# Mutating a nanobody against a Pontibacter STAS/SEC14 domain-containing protein

The target is a STAS/SEC14 domain-containing protein from Pontibacter.

Target sequence: MHLTKVRDLLKVEEQLPAPEVEDFLKLYRCKSNDVLLADWSGILYADRARAGCTAILDTLRAHPFPKILNNNIKVTGHYPGAIEWVGKVWFPGMYALGTRHFAWVYSPAFYTQISTDEIVKLSSKVEIQTFYDIEDACQWLLATPSPGE

Starting nanobody, numbered sequentially along the chain: EVQLVESGGGLVQPGGSLRLSCAASGFTFEYYSMSWVRQAPGKGLEWIGRIKIFGTTDYNPSLKSLVTISRDNSKNTLYLQMNSLRAEDTATYYCARVVGSGPRGYRGLEGLGYWGQGTTVTVSS

Backbone model:
């Protein structure tokens, strides 16, 4: 895993508080609020997925992040009960709060990858790209111009 | 403007080694995967390999034992080390920037955006 290299290249500045979800989601401010790193882990039952997504919305309300690196490499489990809400509600909500690009690094769990693909099909507004390798996800976000560039 | 300038080519004897350099400017080098490609006289382009932004490498399986790609982000420079050179390794060698992306990234010749002018390696007695 390249998490140390991710932290170096993205200029990770601090972990943002998300106490209700910290068991399965850690949030990091990167590149002077250009990138939000969302680092998920474990089994993401529907209630955990909703809670983590809500914490991300709360973070975006406090300060917009035009880019999100959504890391599911440590996610081990399936979350089918939240698919429609994440795709149809969460993504448009993030767009309204300033997010434009979302790099989704797949969980190694195959059925979780299917859930990710289903969400992407339902999503609108935010440009989403999926990746098997966090290195490729970082390249996509870093090479993509931010608003105002 | 994006510029890629290869250097280090020349005449080398069979069995010899050579290190090629590619100096990059006009873009943030550390944000991009980079590739080496070669073209032997009268032949098509042959992809050699790729180095990603964290240093992970992928190689053409037929060349993997002969080449090593490295990068020095502090010098904006990409390198190709070639060993045990043979006459068939005579070619013009190009570096190129990988501009495409997808779930597995791009391998081979697709996804290459900007190219250098090349440096010529001749392997001959």
């Amino acid at each position: 895993m390249h998490l140390t290299k991710v932290r170096d290249l993205l200029k990770v500045e601090e972990q943002l508080p998300a106490p209700e979800v910290e068991d399965f989601l850690k949030l990091y401010r990167c590149k002077s609020n250009d990138v939000l790193l969302a680092d998920w882990s474990g089994i993401l039952y529907a209630d955990r997925a909703r809670a983590g997504c809500t914490a991300i919305l709360d973070t975006l309300r406090a300060h917009p992040f035009p880019k999100i690196l959504n890391n599911n490499i440590k996610v081990t489990g399936h979350y089918p009960g939240a698919i429609e809400w994440v795709g149809k509600v969460w993504f448009p909500g993030m767009y309204a709060l300033g997010t434009r690009h979302f790099a989704w690094v797949y969980s190694p769990a195959f059925y979780t990858q299917i859930s990710t693909d289903e969400i992407v099909k339902l999503s609108s507004k935010v440009e989403i790209q999926t990746f098997y390798d966090i290195e490729d996800a970082c390249q996509w976000l870093l090479a993509t111009p931010s608003p105002g560039e | 403007e994006v510029q890629l300038v290869e250097s280090g080519g020349g005449l080398v004897q069979p069995g010899g080694s050579l290190r090629l350099s590619c100096a990059a400017s006009g873009f943030t080098f550390e944000y991009y995967s980079m590739s080496w490609v070669r073209q032997a006289p009268g032949k098509g382009l042959e992809w050699i390999g790729r180095i990603k932004i964290f240093g992970t490498t992928d190689y053409n399986p037929s060349l993997k034992s002969l080449v090593t790609i490295s990068r020095d982000n502090s010098k904006n420079t990409l390198y190709l080390q070639m060993n045990s050179l043979r006459a068939e390794d005579t070619a013009t060698y190009y570096c190129a920037r990988v501009v495409g992306s997808g779930p597995r990234g791009y391998r081979g010749l697709e996804g290459l955006g900007y190219w250098g002018q090349g440096t010529t390696v001749t392997v001959s007695s």

All structures and binding outcomes here are computational predictions, and none has been measured.

## 1. Y31F

Here is the call for Y31F: predicted binding is down. In the starting nanobody, Y31 of CDR1 rests against target L9 and L142 and hydrogen-bonds to target K31. Phenylalanine keeps the ring but lacks the hydroxyl, so the loss of that bond is a plausible cause, although the variant cannot be placed reliably on the target. The starting design remains the running best.

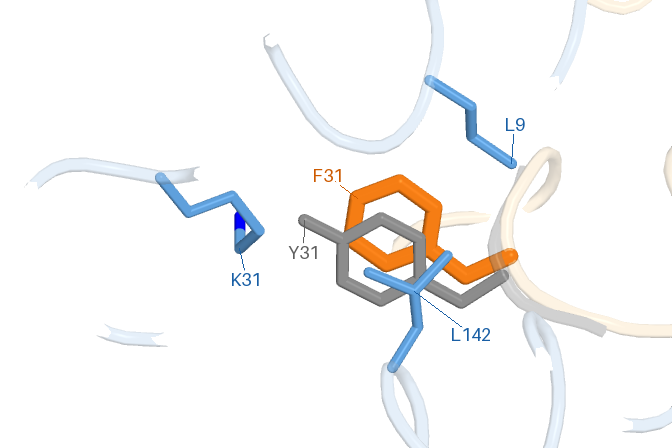
Y31F, with the old side chain in gray, the new one in orange, and target L9, K31 and L142 in blue. Only one of the repeated predictions is pictured each time, with dashes for its possible hydrogen bonds; only those that persist from model to model count as bonds in the text.

## 2. K52G

Let's talk about K52G. It is predicted to hurt binding. K52 in CDR2 forms salt bridges with target D133 and D136 and lies against target E135. The variant has no dependable pose, but glycine presumably leaves this acidic patch without its positive partner. K52 stays.

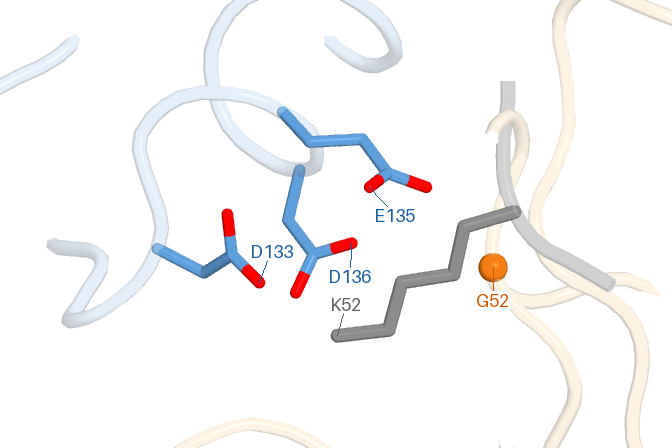
K52G beside target D133, E135 and D136.

## 3. F54W

With F54W, the modelled binder appears to hold the target less tightly. F54 in CDR2 nestles among target H2, K5, V6, L9, E135 and C138, while its backbone hydrogen-bonds to K5 and E135. Tryptophan may be too bulky for this site, though its placement is too uncertain to show a clash. The mutation is dropped.

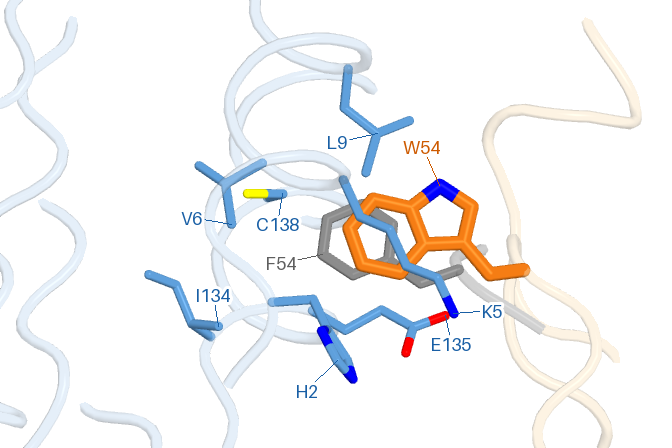
F54W among target H2, K5, V6, L9, I134, E135 and C138.

## 4. S101W

The call for S101W is that predicted binding is about flat. S101 in CDR3 only grazes target Q129, F131 and W140. Tryptophan settles against target Q139, W140 and A143, but binder P103 loses its contact with target T130. The gain and the loss may cancel, and the running best is unchanged.

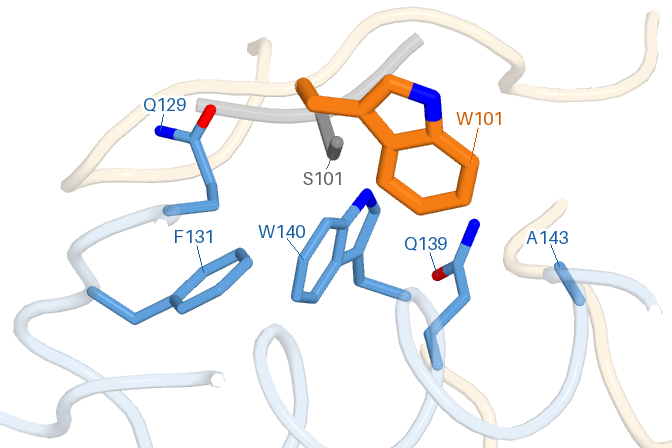
S101W with target Q129, F131, Q139, W140 and A143.

## 5. I53L

Consider I53L. It helps predicted binding. I53 in CDR2 touches target L9, C138 and Q139, and its backbone hydrogen-bonds to target E135. Leucine keeps all of these except L9, and neighbouring binder F54 loses its contact with C138.

The contacts alone do not explain the gain. Leucine branches farther from the backbone than isoleucine, which may let the loop sit more comfortably against the target helix. This variant becomes the running best.

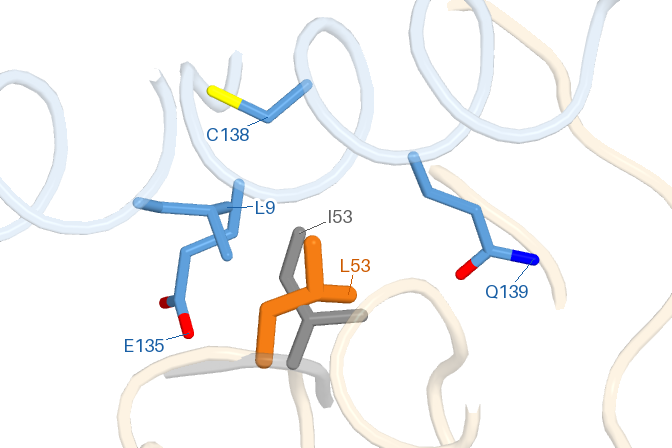
I53L with target L9, E135, C138 and Q139.

## 6. K52Y

With K52Y, the binder is predicted to bind far less tightly. Tyrosine offers a large ring and a hydroxyl, but cannot replace lysine's salt bridges to target D133 and D136. No trustworthy pose emerges. Since a tiny and a bulky neutral residue both do worse here, positive charge is probably what matters. K52 is retained.

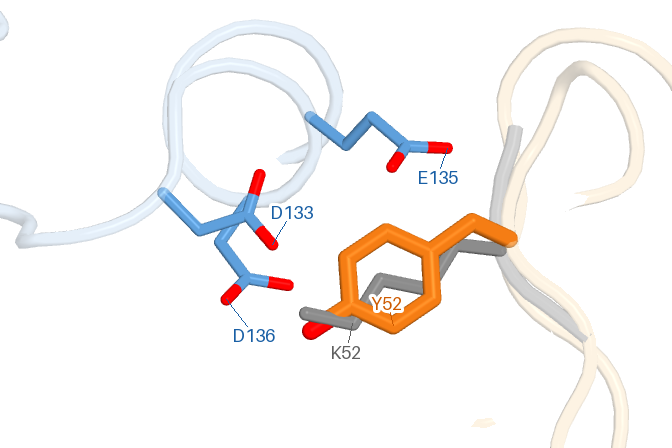
K52Y laid onto the earlier design's pose, near target D133, E135 and D136.

## 7. G100P

Here is the call for G100P: computed binding is up. G100 in CDR3 makes no consistent contact with the target, whereas proline sits against target Q139 and W140. Its ring supplies nonpolar surface and restricts the backbone, which may also lower the cost of ordering the loop. The running best now carries I53L and G100P.

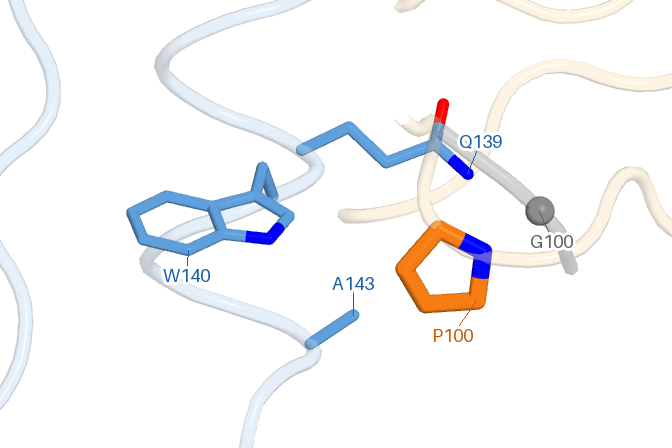
G100P, with the old binder laid onto the new pose, near target Q139, W140 and A143.

## 8. Y32T

Let's talk about Y32T. It is predicted to hurt binding badly. Y32 in CDR1 leans on target A143, and the threonine variant yields no reliable complex. Alanine protrudes very little from its helix, so covering it may take a broad side chain with more reach than threonine has. The mutation is not kept.

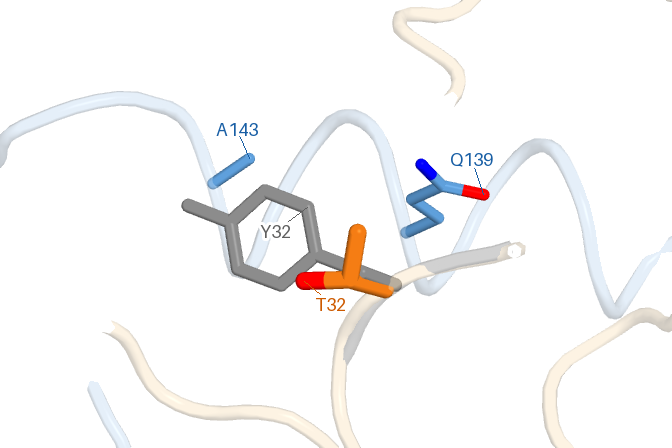
Y32T near target Q139 and A143.

## 9. F54N

With F54N, the modelled binder appears to bind much less tightly. In the running best, F54 contacts target H2, K5, V6, L9 and E135. Small, polar asparagine is likely a poor partner for the nonpolar V6 and L9, although its actual contacts cannot be read with confidence. F54 stays.

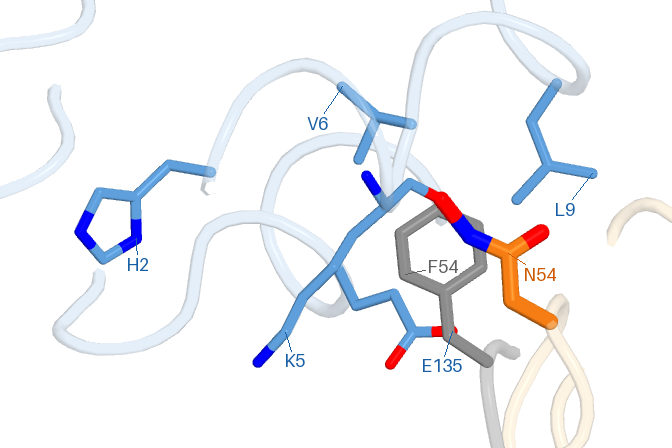
F54N among target H2, K5, V6, L9 and E135.

## 10. L53I

For L53I, the call is that predicted binding is sharply down. This mutation restores the original residue, now with P100 present. Isoleucine regains target L9 and binder F54 regains target C138, but binder Y31 loses its hold on L9.

Both directions of the swap thus favor leucine. One reading is that isoleucine competes with Y31 for L9, though both touch it in the starting design, so a subtler difference in fit may be responsible. L53 is retained.

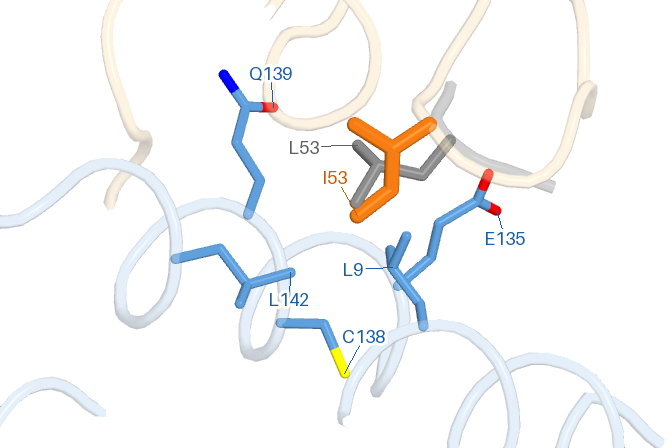
L53I with target L9, E135, C138, Q139 and L142.

## 11. Y31E

Consider Y31E. It greatly weakens predicted binding. Glutamate turns the hydrogen bond with target K31 into a salt bridge and still touches target L142, but gives up target L9. Elsewhere, binder E30 gains a salt bridge to target K11, and binder L53 gains packing against target E135.

Exposed salt bridges often contribute little because water competes for the charges, and these apparently cannot repay the loss of the ring. Together with Y31F, this suggests that both ring and hydroxyl count. Y31 stays.

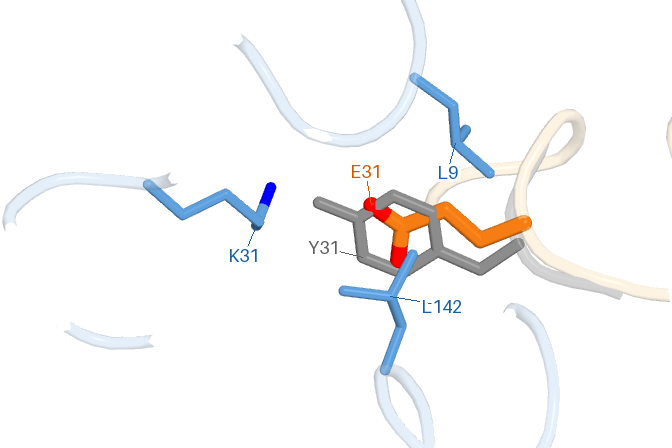
Y31E beside target L9, K31 and L142.

## 12. F54W

With F54W, now made alongside L53 and P100, the binder is expected to bind far less tightly. As before, the model cannot settle on a pose. The two accepted mutations do not seem to make room for a larger ring in the site that phenylalanine fills between target H2, K5, V6, L9 and E135. The running best is unchanged.

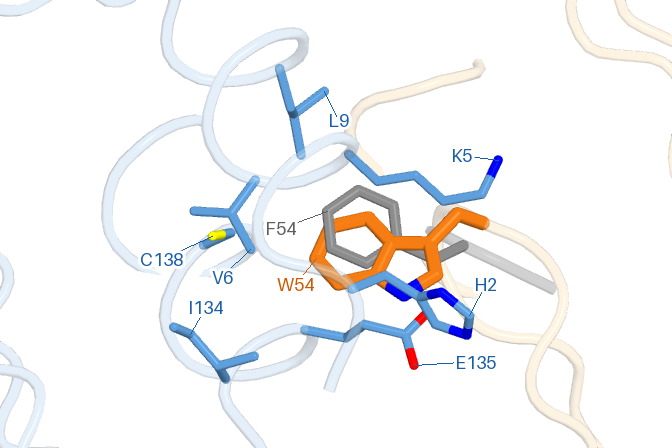
F54W with target H2, K5, V6, L9, I134, E135 and C138.

## 13. F54R

Here is the call for F54R: predicted binding is down by a wide margin. Arginine keeps contact with target K5, L9 and E135, hydrogen-bonds to the K5 backbone and adds a salt bridge to target D8. Binder L53 also picks up target L9, and binder T56 bonds to target K5.

However, the contacts with target H2 and V6 disappear, as does the bond from binder Y31 to target K31. New polar contacts seem a poor trade for a well-fitted phenyl ring, and F54 is kept.

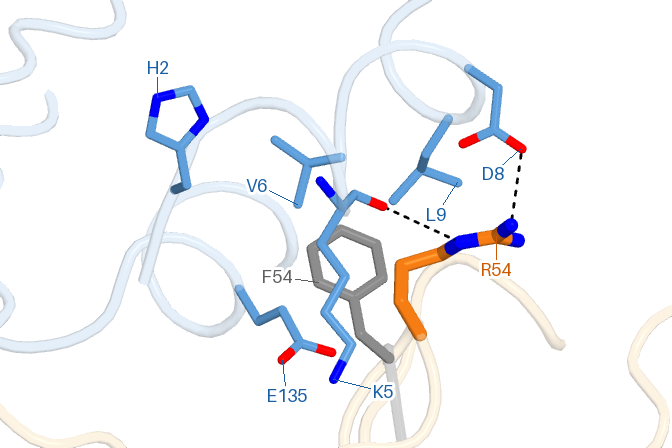
F54R among target H2, K5, V6, D8, L9 and E135.

## 14. S101Y

Let's talk about S101Y. It hurts computed binding. In the running best, S101 lightly brushes target F131, D136 and W140, while tyrosine finds no lasting partner on the target. So small a change in contacts does not clearly explain the drop. Serine stays.

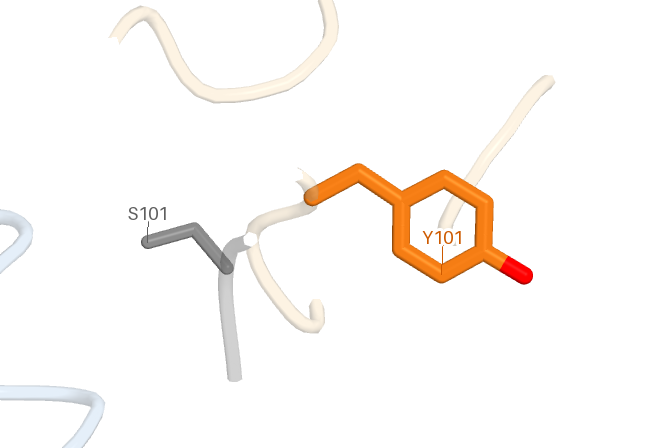
S101Y, with the old binder laid onto the new pose and no target residue close enough to be drawn.

## 15. S101K

With S101K, the binder is predicted to bind much less tightly. Although serine lies near the acidic target D136, lysine makes no stable contact with the target, and binder K52 loses its packing against D136. A second positive charge may disturb the lysine already serving that patch. The mutation is dropped.

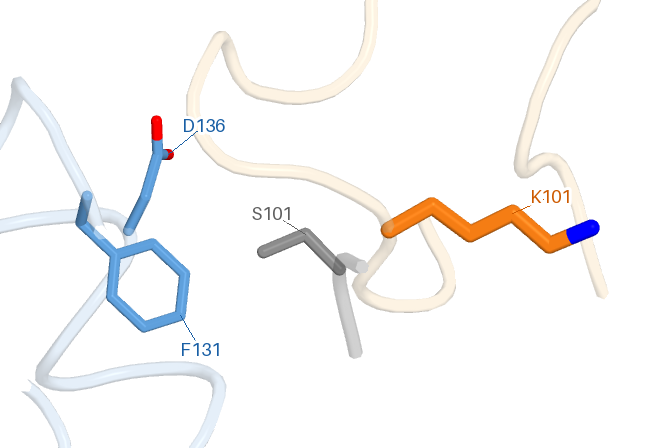
S101K near target F131 and D136.

## 16. Y32W

The call for Y32W is that predicted binding is up. Tryptophan rests on target A143 just as tyrosine does, so no new partner accounts for the gain. Its broader ring may cover that part of the helix more fully, which would also fit the large loss with threonine. Y32W joins the running best.

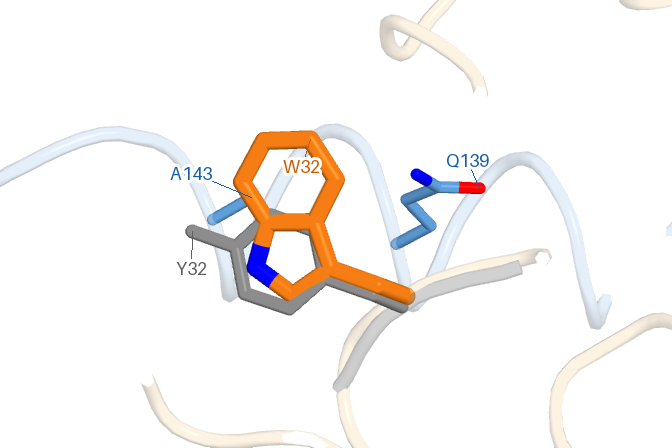
Y32W near target Q139 and A143.

## The best design

The overall best carries Y32W, I53L and G100P. Its interface is modelled with confidence, and its predicted binding is far better than that of the starting nanobody.

Final sequence: EVQLVESGGGLVQPGGSLRLSCAASGFTFEYWSMSWVRQAPGKGLEWIGRIKLFGTTDYNPSLKSLVTISRDNSKNTLYLQMNSLRAEDTATYYCARVVPSGPRGYRGLEGLGYWGQGTTVTVSS

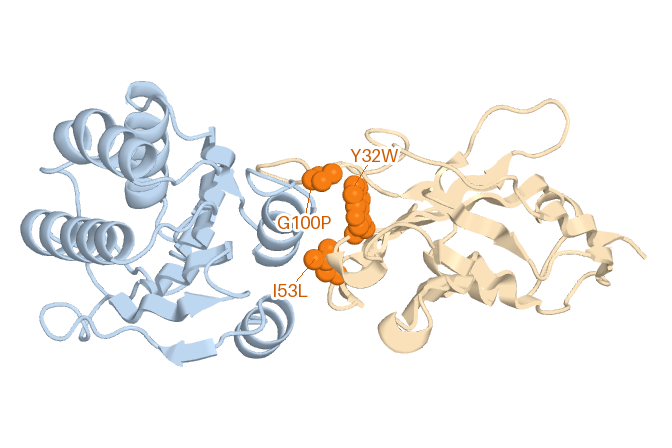
The whole final complex, with the target in pale blue, the binder in pale orange and the side chains changed by Y32W, I53L and G100P as orange spheres.

## What this target wants from a binder

The predictions favor a binder that covers two helical stretches of the target, K5 to L9 and E135 to A143, with well-matched aromatic side chains. On the binder, that means phenylalanine at 54 beside target V6 and L9, tyrosine at 31 to reach target L9, L142 and K31, and tryptophan at 32 over target A143. Leucine is preferred to isoleucine at 53, against target C138 and Q139, and proline to glycine at 100, against target Q139 and W140.

They also favor a positive charge at binder position 52, where lysine pairs with target D133 and D136. Hydrogen bonds from binder S33 and V98 to target Q139, from binder T56 to target E135 and from binder P103 to target Y132 appear in both the starting and final models, though no variant tests them.

The predictions argue against removing the charge at 52, putting a larger or polar residue at 54, shrinking 32, or giving up the ring or hydroxyl at 31. At 101, small serine is enough, since tryptophan brings no predicted gain and tyrosine and lysine do worse. At both 31 and 54, they favor keeping a fitted aromatic ring over exchanging it for a new salt bridge.